The binder covered a surface of the GreA/GreB transcription elongation factor C-terminal domain-containing protein from Alphaproteobacteria, where hydrophobic side chains on strands and short helices lay among charged loops. Every structure and binding change here came from computational modelling of the interface, and none was measured.

Target sequence: MMARLAETVSTEHMPPIIIAEEQFDELSEIAERLAGVLPEVSHFLDQELVRAKLLPLNHVPANVVTVNSTVEFIFGMKGRKVTLTLVYPSANSDGPDNVSIASPVGVALLGLSEGQTMSWSSRYGELRWLKVVKVARPAR

Starting binder: MTKVELSKEITRLLRKFLDAPVGKASEADKNRMIDLANQLKDAVVKDMGLPPDDPDTRYVAALARNLVEAVRNDDQAKADVYAFLLLS

Here is the predicted structure of the unmutated complex.
């Protein structure tokens, strides 16, 4: 906790994140593919991958957002709670209760723990933030 | 309308929708936002230039569909998120 507080003072609420080792290569490939289509999202995902602590999936705490987690978080102009499932860009990412990892919100959620707040500046300087309230990892 | 003009008007309508008590937003405003969201989706998909079945093309189409559903259901929290994603 203390070391992370020292780390976050200059990053404006970018807490340390944890990413499953088993997901790293696919996430890197997604960032690479997005470079030509959604360059700001690609860059953001790359930044998150570079700074993340990598753990084997079975060592990632249950309260950490991984791809396929269902996440309750506070977001938006009014700071309301919403529950969405973080998904890979695939045919099943087009459901009403999903948010793709290939999106700014999806990237911001990745690797956060319950209770953490994440903030970042958009391409045009707007401050954006979200707070993770609850994480439900996939049954499998 | 241009993508910039669409984005500005959707943002204006979204703010009104979010400020209204749940279930009390103007139906005319909701219908207008739905129409503009679909126009913006079409413009974004065209600019991306990807095949119709590409996952990224399908995702953008899904953002618009999800926003439309959220607006129709007066789901302010989901409308806020999906509009943000579609506008970015």
């Amino acid at each position: 906790m203390m070391a992370r507080l020292a780390e976050t003072v200059s990053t404006e609420h970018m807490p340390p994140i944890i990413i499953a080792e088993e997901q790293f290569d696919e996430l890197s490939e997604i960032a690479e593919r997005l470079a030509g289509v959604l360059p700001e999202v690609s860059h953001f995902l790359d930044q998150e991958l570079v700074r993340a602590k990598l753990l084997p999936l079975n060592h990632v705490p249950a309260n950490v957002v991984t791809v396929n987690s269902t996440v309750e978080f506070i977001f938006g102009m009014k700071g309301r709670k919403v529950t969405l499932t973080l998904v890979y860009p695939s045919a099943n990412s087009d459901g009403p209760d999903n948010v793709s990892i290939a999106s700014p919100v999806g990237v911001a959620l990745l690797g956060l723990s319950e209770g953490q707040t994440m903030s970042w500046s958009s391409r045009y300087g707007e401050l954006r933030w979200l707070k993770v309230v609850k994480v439900a990892r996939p049954a499998r | 309308m241009t993508k910039v003009e669409l984005s500005k008007e959707i943002t204006r309508l979204l703010r009104k929708f979010l400020d209204a008590p749940v279930g009390k937003a103007s139906e005319a405003d909701k219908n207008r936002m739905i129409d503009l969201a679909n126009q913006l989706k079409d413009a974004v998909v065209k600019d991306m230039g990807l095949p119709p079945d590409d996952p990224d093309t399908r995702y953008v189409a899904a953002l618009a569909r999800n926003l439309v559903e959220a607006v129709r259901n007066d789901d302010q929290a989901k409308a806020d998120v999906y509009a943000f994603l579609l506008l970015s």

The starting design was an 88-residue minibinder with four helices. Its fourth helix lay against the target's Phe75, Val82 and Val105, while its third formed salt bridges to the target's Arg33 and Asp94. Each candidate made replacements in the parent, the best binder up to that point.

## Candidate 1: L14P and A62R

Binder Leu14 grazed target Met77, and Ala62 rested against target Asp94. Together, L14P and A62R produced weaker predicted binding. The complex could not be modelled reliably. Proline may have disrupted helix 1, or arginine may have crowded a close contact.

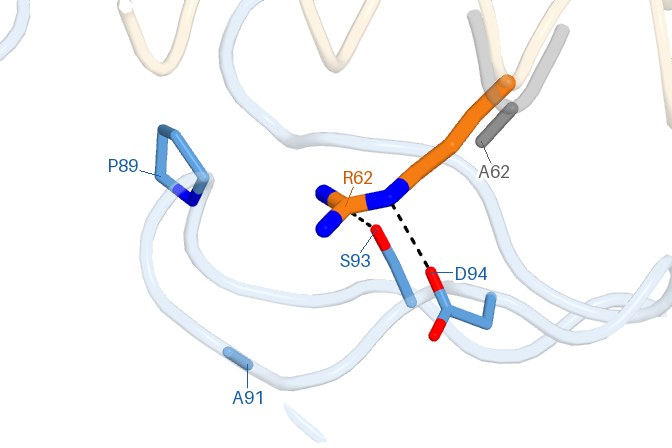
A62R near target Ser93 and Asp94, with the old side chain gray, the new one orange and target residues blue. Only one of the repeated predictions is pictured each time, with dashes for its possible hydrogen bonds; the description keeps to bonds found in a majority of the models.

## Candidate 2: S7A and P52L

Neither Ser7 in the binder's first helix nor Pro52 in a loop consistently touched the target. With S7A and P52L in place, predicted binding stayed about level. The new residues made no lasting contact either, which probably explained the indifference.

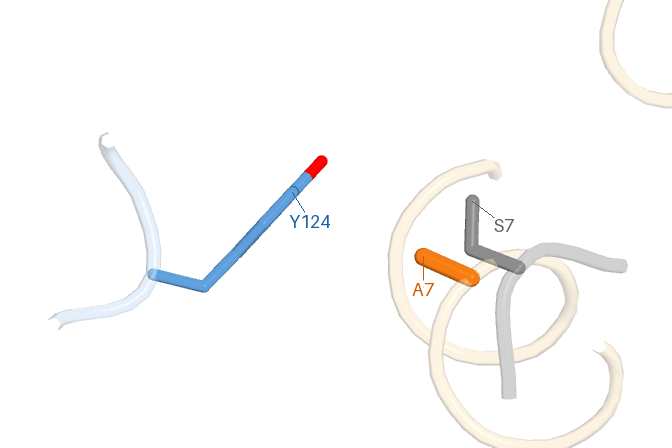
S7A near target Tyr124.

## Candidate 3: T11I and R15T

Binder Thr11 and Arg15, both in helix 1, brushed target Met77. After T11I and R15T, computed affinity was about the same. Ile11 lost that contact and Thr15 kept it faintly, suggesting that little depended on either.

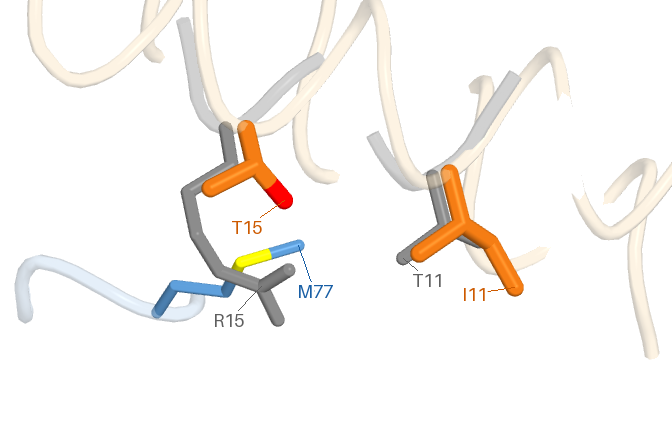
R15T and T11I near target Met77.

## Candidate 4: K46A

Lys46, in the binder's second helix, had no regular contact with the target. For predicted binding, K46A was beneficial, and this candidate became the parent. Ala46 made no contact either, so the interface did not explain the gain. Alanine favors helices and may have steadied this one.

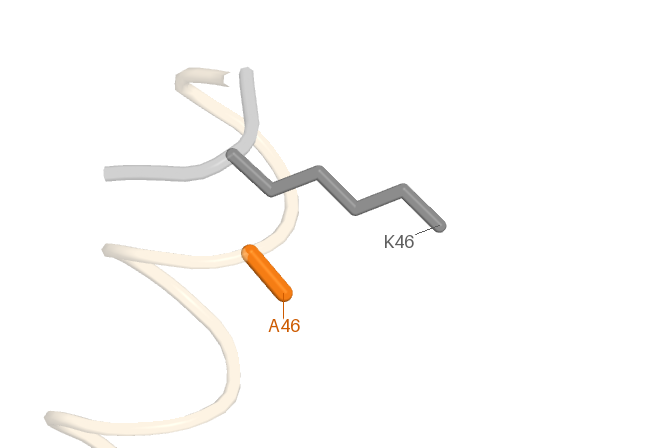
K46A, with no target residue close enough to draw.

## Candidate 5: D19N and A28E

Binder Asp19 formed a salt bridge with target Lys78, while Ala28 lay outside the interface. The complex bearing D19N and A28E was predicted to be about as tight as the parent's. Asn19 hydrogen-bonded to Lys78 instead, and Glu28 stayed clear of the target. The charge at position 19 appeared dispensable.

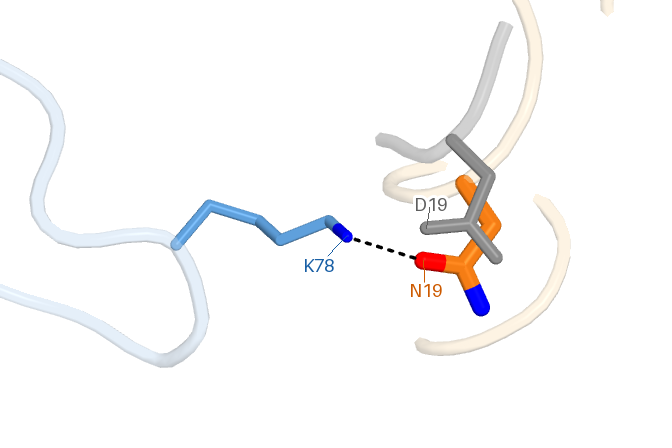
D19N beside target Lys78.

## Candidate 6: L18Q and Y82H

Binder Leu18 lay against target Met77 and Lys78, its backbone hydrogen-bonding to target Arg80. Binder Tyr82 hydrogen-bonded to the target backbone at Pro96 and Asn98. L18Q with Y82H produced far tighter predicted binding, and both were carried forward.

Gln18 kept leucine's contacts and added a hydrogen bond to Arg80. His82 lost the Asn98 bond but both bonded to and nestled against Pro96. On the binder's third helix, Arg65 gained a salt bridge to target Asp94, Asn66 bonded to that residue's backbone, and Glu69 met Pro96. The smaller ring may have let this target loop settle closer, though neither replacement was tested alone.

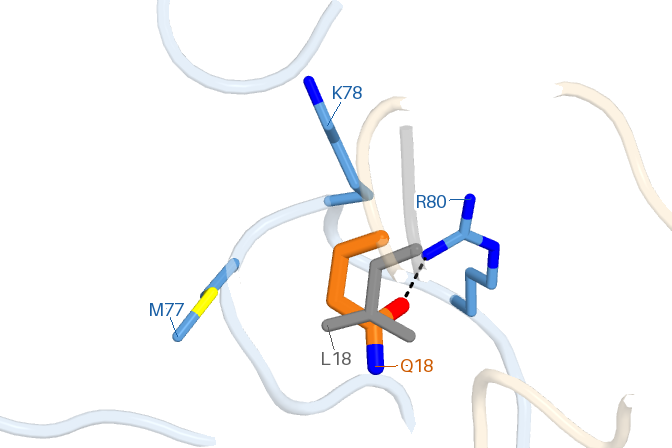
L18Q among target Met77, Lys78 and Arg80.

## Candidate 7: Q18L and A77K

Binder Gln18 touched target Met77, Lys78 and Arg80, and binder Ala77 sat against target Arg80 and Val82. With Q18L and A77K in place, predicted binding rose, giving a new parent.

Leu18 retained only Lys78, and Lys77 only Arg80. The binder shifted: its Lys3 and Val4 reached target Tyr124 and its Met48 gained contact with target Val37, while its Arg65 and Asn66 released Asp94 and its Leu14 left Met77. The new seating may have mattered more than either side chain's own contacts. Glutamine at 18 was evidently not required in this pose.

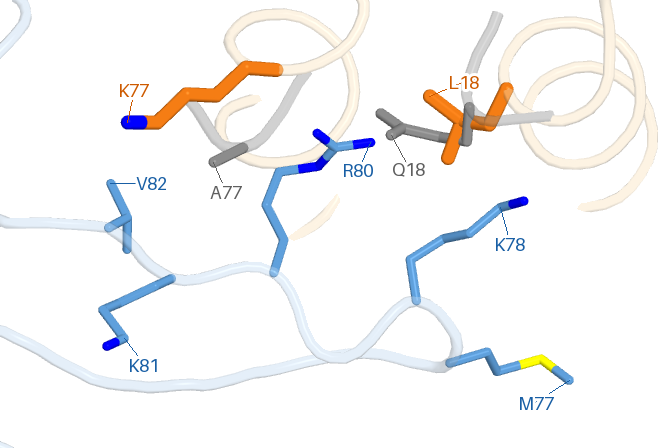
Q18L and A77K near target Met77, Lys78, Arg80 and Val82.

## Candidate 8: M48H and L50N

Binder Met48 covered target Val37 and Leu38, and Leu50 also touched Val37. After M48H and L50N, computed affinity was lower. His48 still touched Val37 and bonded to its backbone, but lost Leu38, while Asn50 disengaged. Binder Arg58 and Ser88 also lost packing against target Asp94 and Pro104, respectively. A hydrogen bond was probably poor compensation for uncovering a hydrophobic patch.

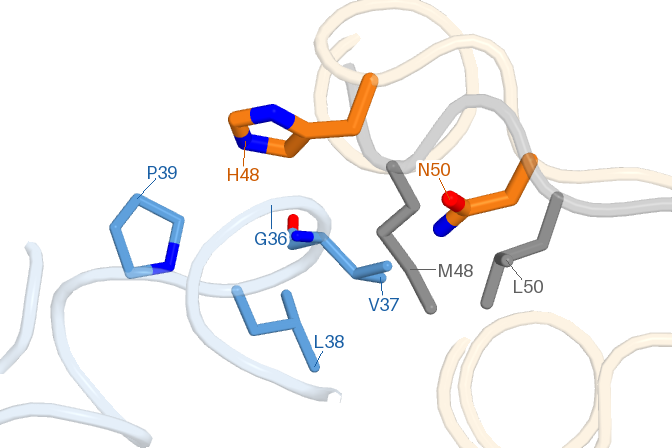
M48H and L50N beside target Val37 and Leu38.

## Candidate 9: K3P and D19P

Binder Lys3 leaned on target Tyr124, and Asp19 paired with target Lys78. As far as predicted binding went, K3P with D19P was detrimental. Pro3 still touched Tyr124, but Pro19 lost Lys78, which paired with binder Asp80 instead. Binder Ser88 came away from target Pro104. Proline lacks a backbone amide hydrogen, so distortion of helix 1 was a plausible cause.

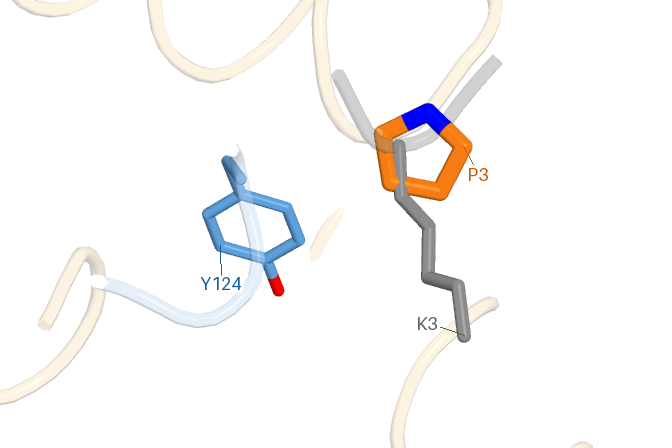
K3P beside target Tyr124.

## Candidate 10: N66D and V81T

Binder Asn66 skimmed target Pro96, and Val81 sat against target Phe75 and Val82. The modelled complex with N66D and V81T was likely no tighter or looser than the parent's. Asp66 remained marginal, and Thr81 kept Val82 but lost Phe75. Threonine's valine-like shape may have preserved enough of the fit.

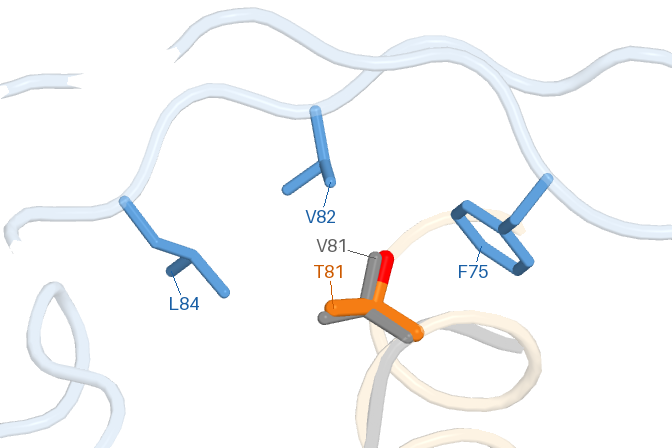
V81T facing target Phe75, Val82 and Leu84.

## Candidate 11: T11Y and V81L

Binder Thr11 lightly touched target Arg128, and Val81 met target Phe75 and Val82. T11Y with V81L left predicted binding essentially unaltered. Tyr11 reached target Met77 and Arg128, and Leu81 added target Leu84, but binder Phe84 lost target Phe73. The extra bulk seemed to redistribute the packing without improving it.

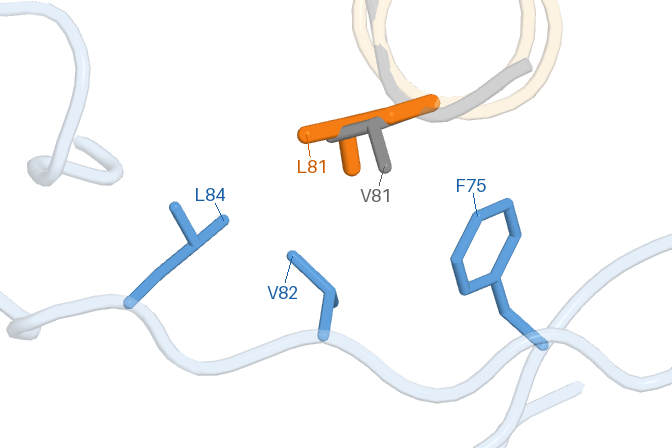
V81L facing target Phe75, Val82 and Leu84.

## Candidate 12: V44A and K77E

Binder Val44 grazed target Arg123 and Tyr124, and Lys77 lay along target Arg80. With V44A and K77E in place, computed binding held roughly steady. Ala44 lost contact, and Glu77 lay along Arg80 without forming a salt bridge. Tolerance of the reversal suggested that charge mattered little at 77.

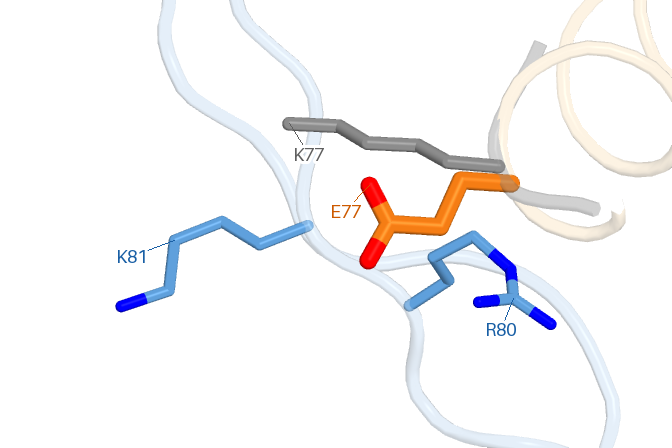
K77E near target Arg80 and Lys81.

## Candidate 13: D47F and M48K

Binder Asp47 brushed target Val37, while Met48 covered both Val37 and Leu38. After D47F and M48K, predicted affinity was lower. Neither new residue held on to the target, and binder Arg58 and Ser88 again lost their packing against target Asp94 and Pro104. As in candidate 8, a polar residue at 48 probably suited this patch poorly, although both candidates carried a second replacement.

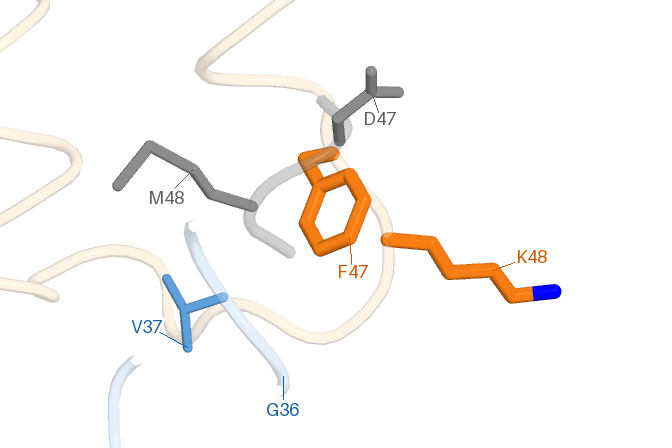
M48K and D47F near target Gly36 and Val37, with the old binder laid onto the new pose.

## Candidate 14: D80S and L87V

Binder Asp80 touched target Phe75 and formed a salt bridge with target Arg80. Binder Leu87 skimmed target Ser122, Tyr124 and Arg128. For predicted binding, D80S with L87V was neutral.

Ser80 kept only Phe75, and the Val87 backbone bonded to Arg128. Binder Gln76 now bonded to Arg80, and helix 1 gained contacts with target Glu126 and Met77. These gains may have offset the lost bridge and the packing lost by binder Lys77, Phe84 and Ser88.

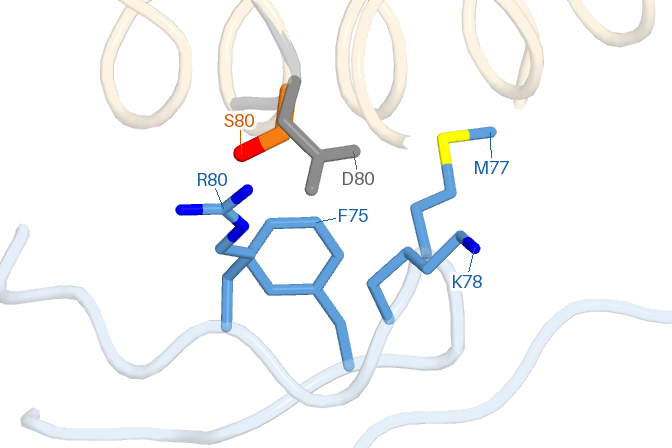
D80S near target Phe75 and Arg80.

## Candidate 15: L40A and S88L

Binder Leu40 rested on target Tyr124. The terminal Ser88 touched target Pro104 and shared a backbone hydrogen bond with target Arg123. The complex bearing L40A and S88L was predicted to be looser than the parent's.

Ala40 fell short of Tyr124, and Leu88 kept Pro104 but lost the hydrogen bond. Binder Leu85 gained target Val99, but binder Tyr59 lost target Ser103 and Phe84 lost target Trp120. Either a gap at 40 or crowding at 88 could have been responsible.

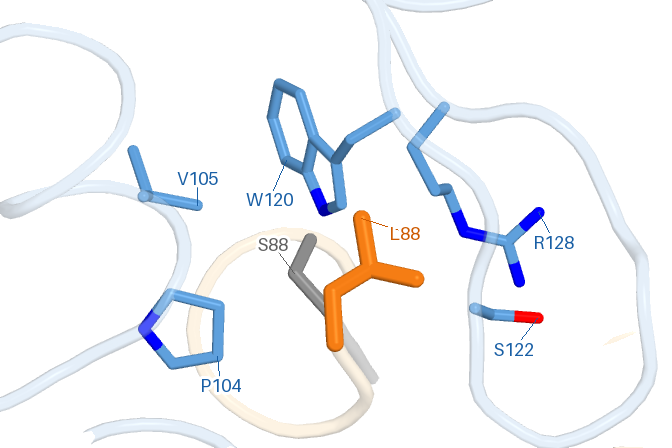
S88L near target Pro104, Val105 and Trp120.

## Candidate 16: K77N

Binder Lys77, in helix 4, lay along target Arg80. K77N produced no clear change in predicted binding. Asn77 kept the contact and added a hydrogen bond to Arg80, perhaps worth little where water could compete for it.

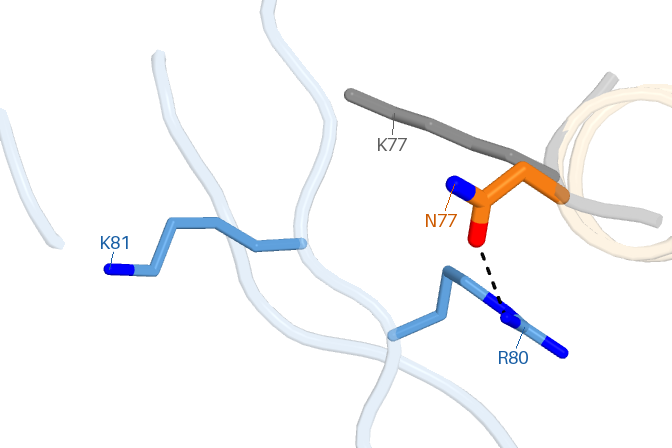
K77N near target Arg80 and Lys81.

## Candidate 17: T11A and Y59F

Binder Thr11 brushed target Arg128. Tyr59 lay across target Val99, Ser100 and Ser103, hydrogen-bonding to the Ser100 backbone. With T11A and Y59F in place, modelled binding stayed about level. Ala11 lost contact, while Phe59 kept the packing without the bond, suggesting that the ring mattered more than the hydroxyl.

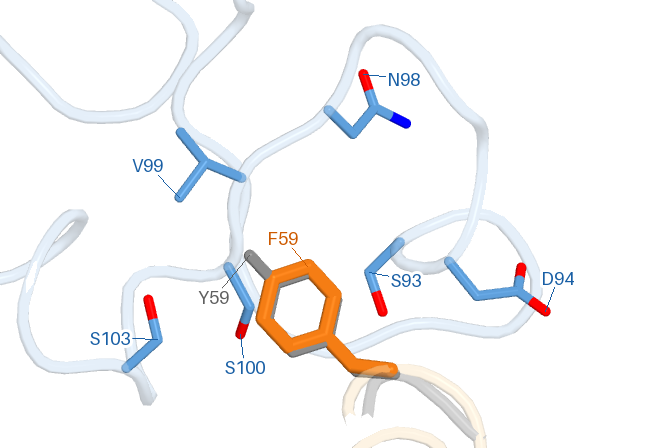
Y59F against target Val99, Ser100 and Ser103.

## Candidate 18: D19L

Binder Asp19 held its salt bridge to target Lys78. After D19L, expected affinity was about the same. Leu19 made no lasting contact, and binder Leu18 traded its packing against Lys78 for a backbone hydrogen bond. The bridge probably contributed little, which pointed to proline itself as the trouble in candidate 9.

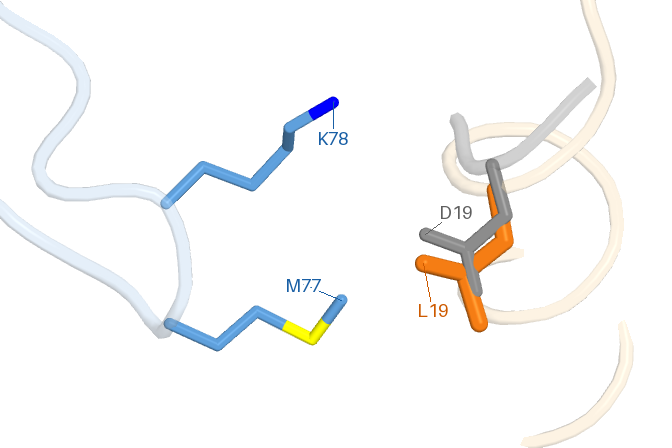
D19L near target Met77 and Lys78.

## Candidate 19: R15K

Binder Arg15 made only glancing contact with target Met77. For computed binding, R15K was neutral. Lys15 lost that contact, which was apparently too slight to matter.

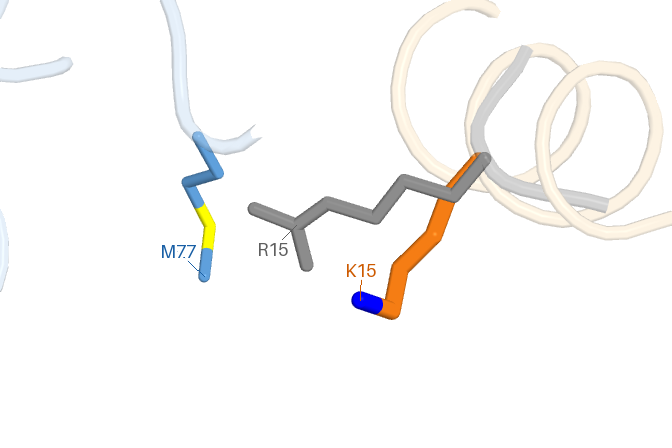
R15K near target Met77.

## The best design

Candidate 7 was the best overall: MTKVELSKEITRLLRKFLDAPVGKASEADKNRMIDLANQLKDAVVADMGLPPDDPDTRYVAALARNLVEAVRNDDQKKADVHAFLLLS

It differed from the start by K46A, A77K and Y82H. Its predicted binding was far stronger, and its interface was modelled with confidence.

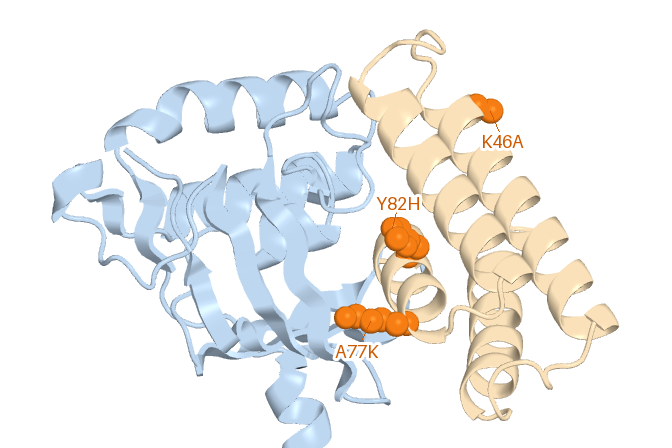
The final complex, with the target pale blue, the binder pale orange and side chains that differ from the start as orange spheres.

## What the target wants

The predictions favored a hydrophobic center on the binder's fourth helix. Phe84 contacted the target's Phe73, Phe75, Val105, Trp120 and Arg128, and Leu85 met the target's Leu84 and Val105, though neither binder residue was varied. Binder position 81 accepted valine, threonine or leucine, and histidine at 82 accompanied the largest predicted gain.

Around that center, the models favored hydrophobic binder residues at 48 and 50 over target Val37 and Leu38, leucine at 40 against target Tyr124, and a small residue at 88 bonded through its backbone to target Arg123. These preferences all came from paired replacements. Either tyrosine or phenylalanine served at binder position 59, and alanine was preferred to lysine at 46. The salt bridges from binder Asp56 and Arg58 to target Arg33 and Asp94 were present in the best design but went untested.

Binder positions 11, 15 and 77 were permissive, and the salt bridges from 19 and 80 appeared replaceable. The predictions argued against prolines in helix 1, polar residues over target Val37, and relying on an added peripheral hydrogen bond to tighten the complex.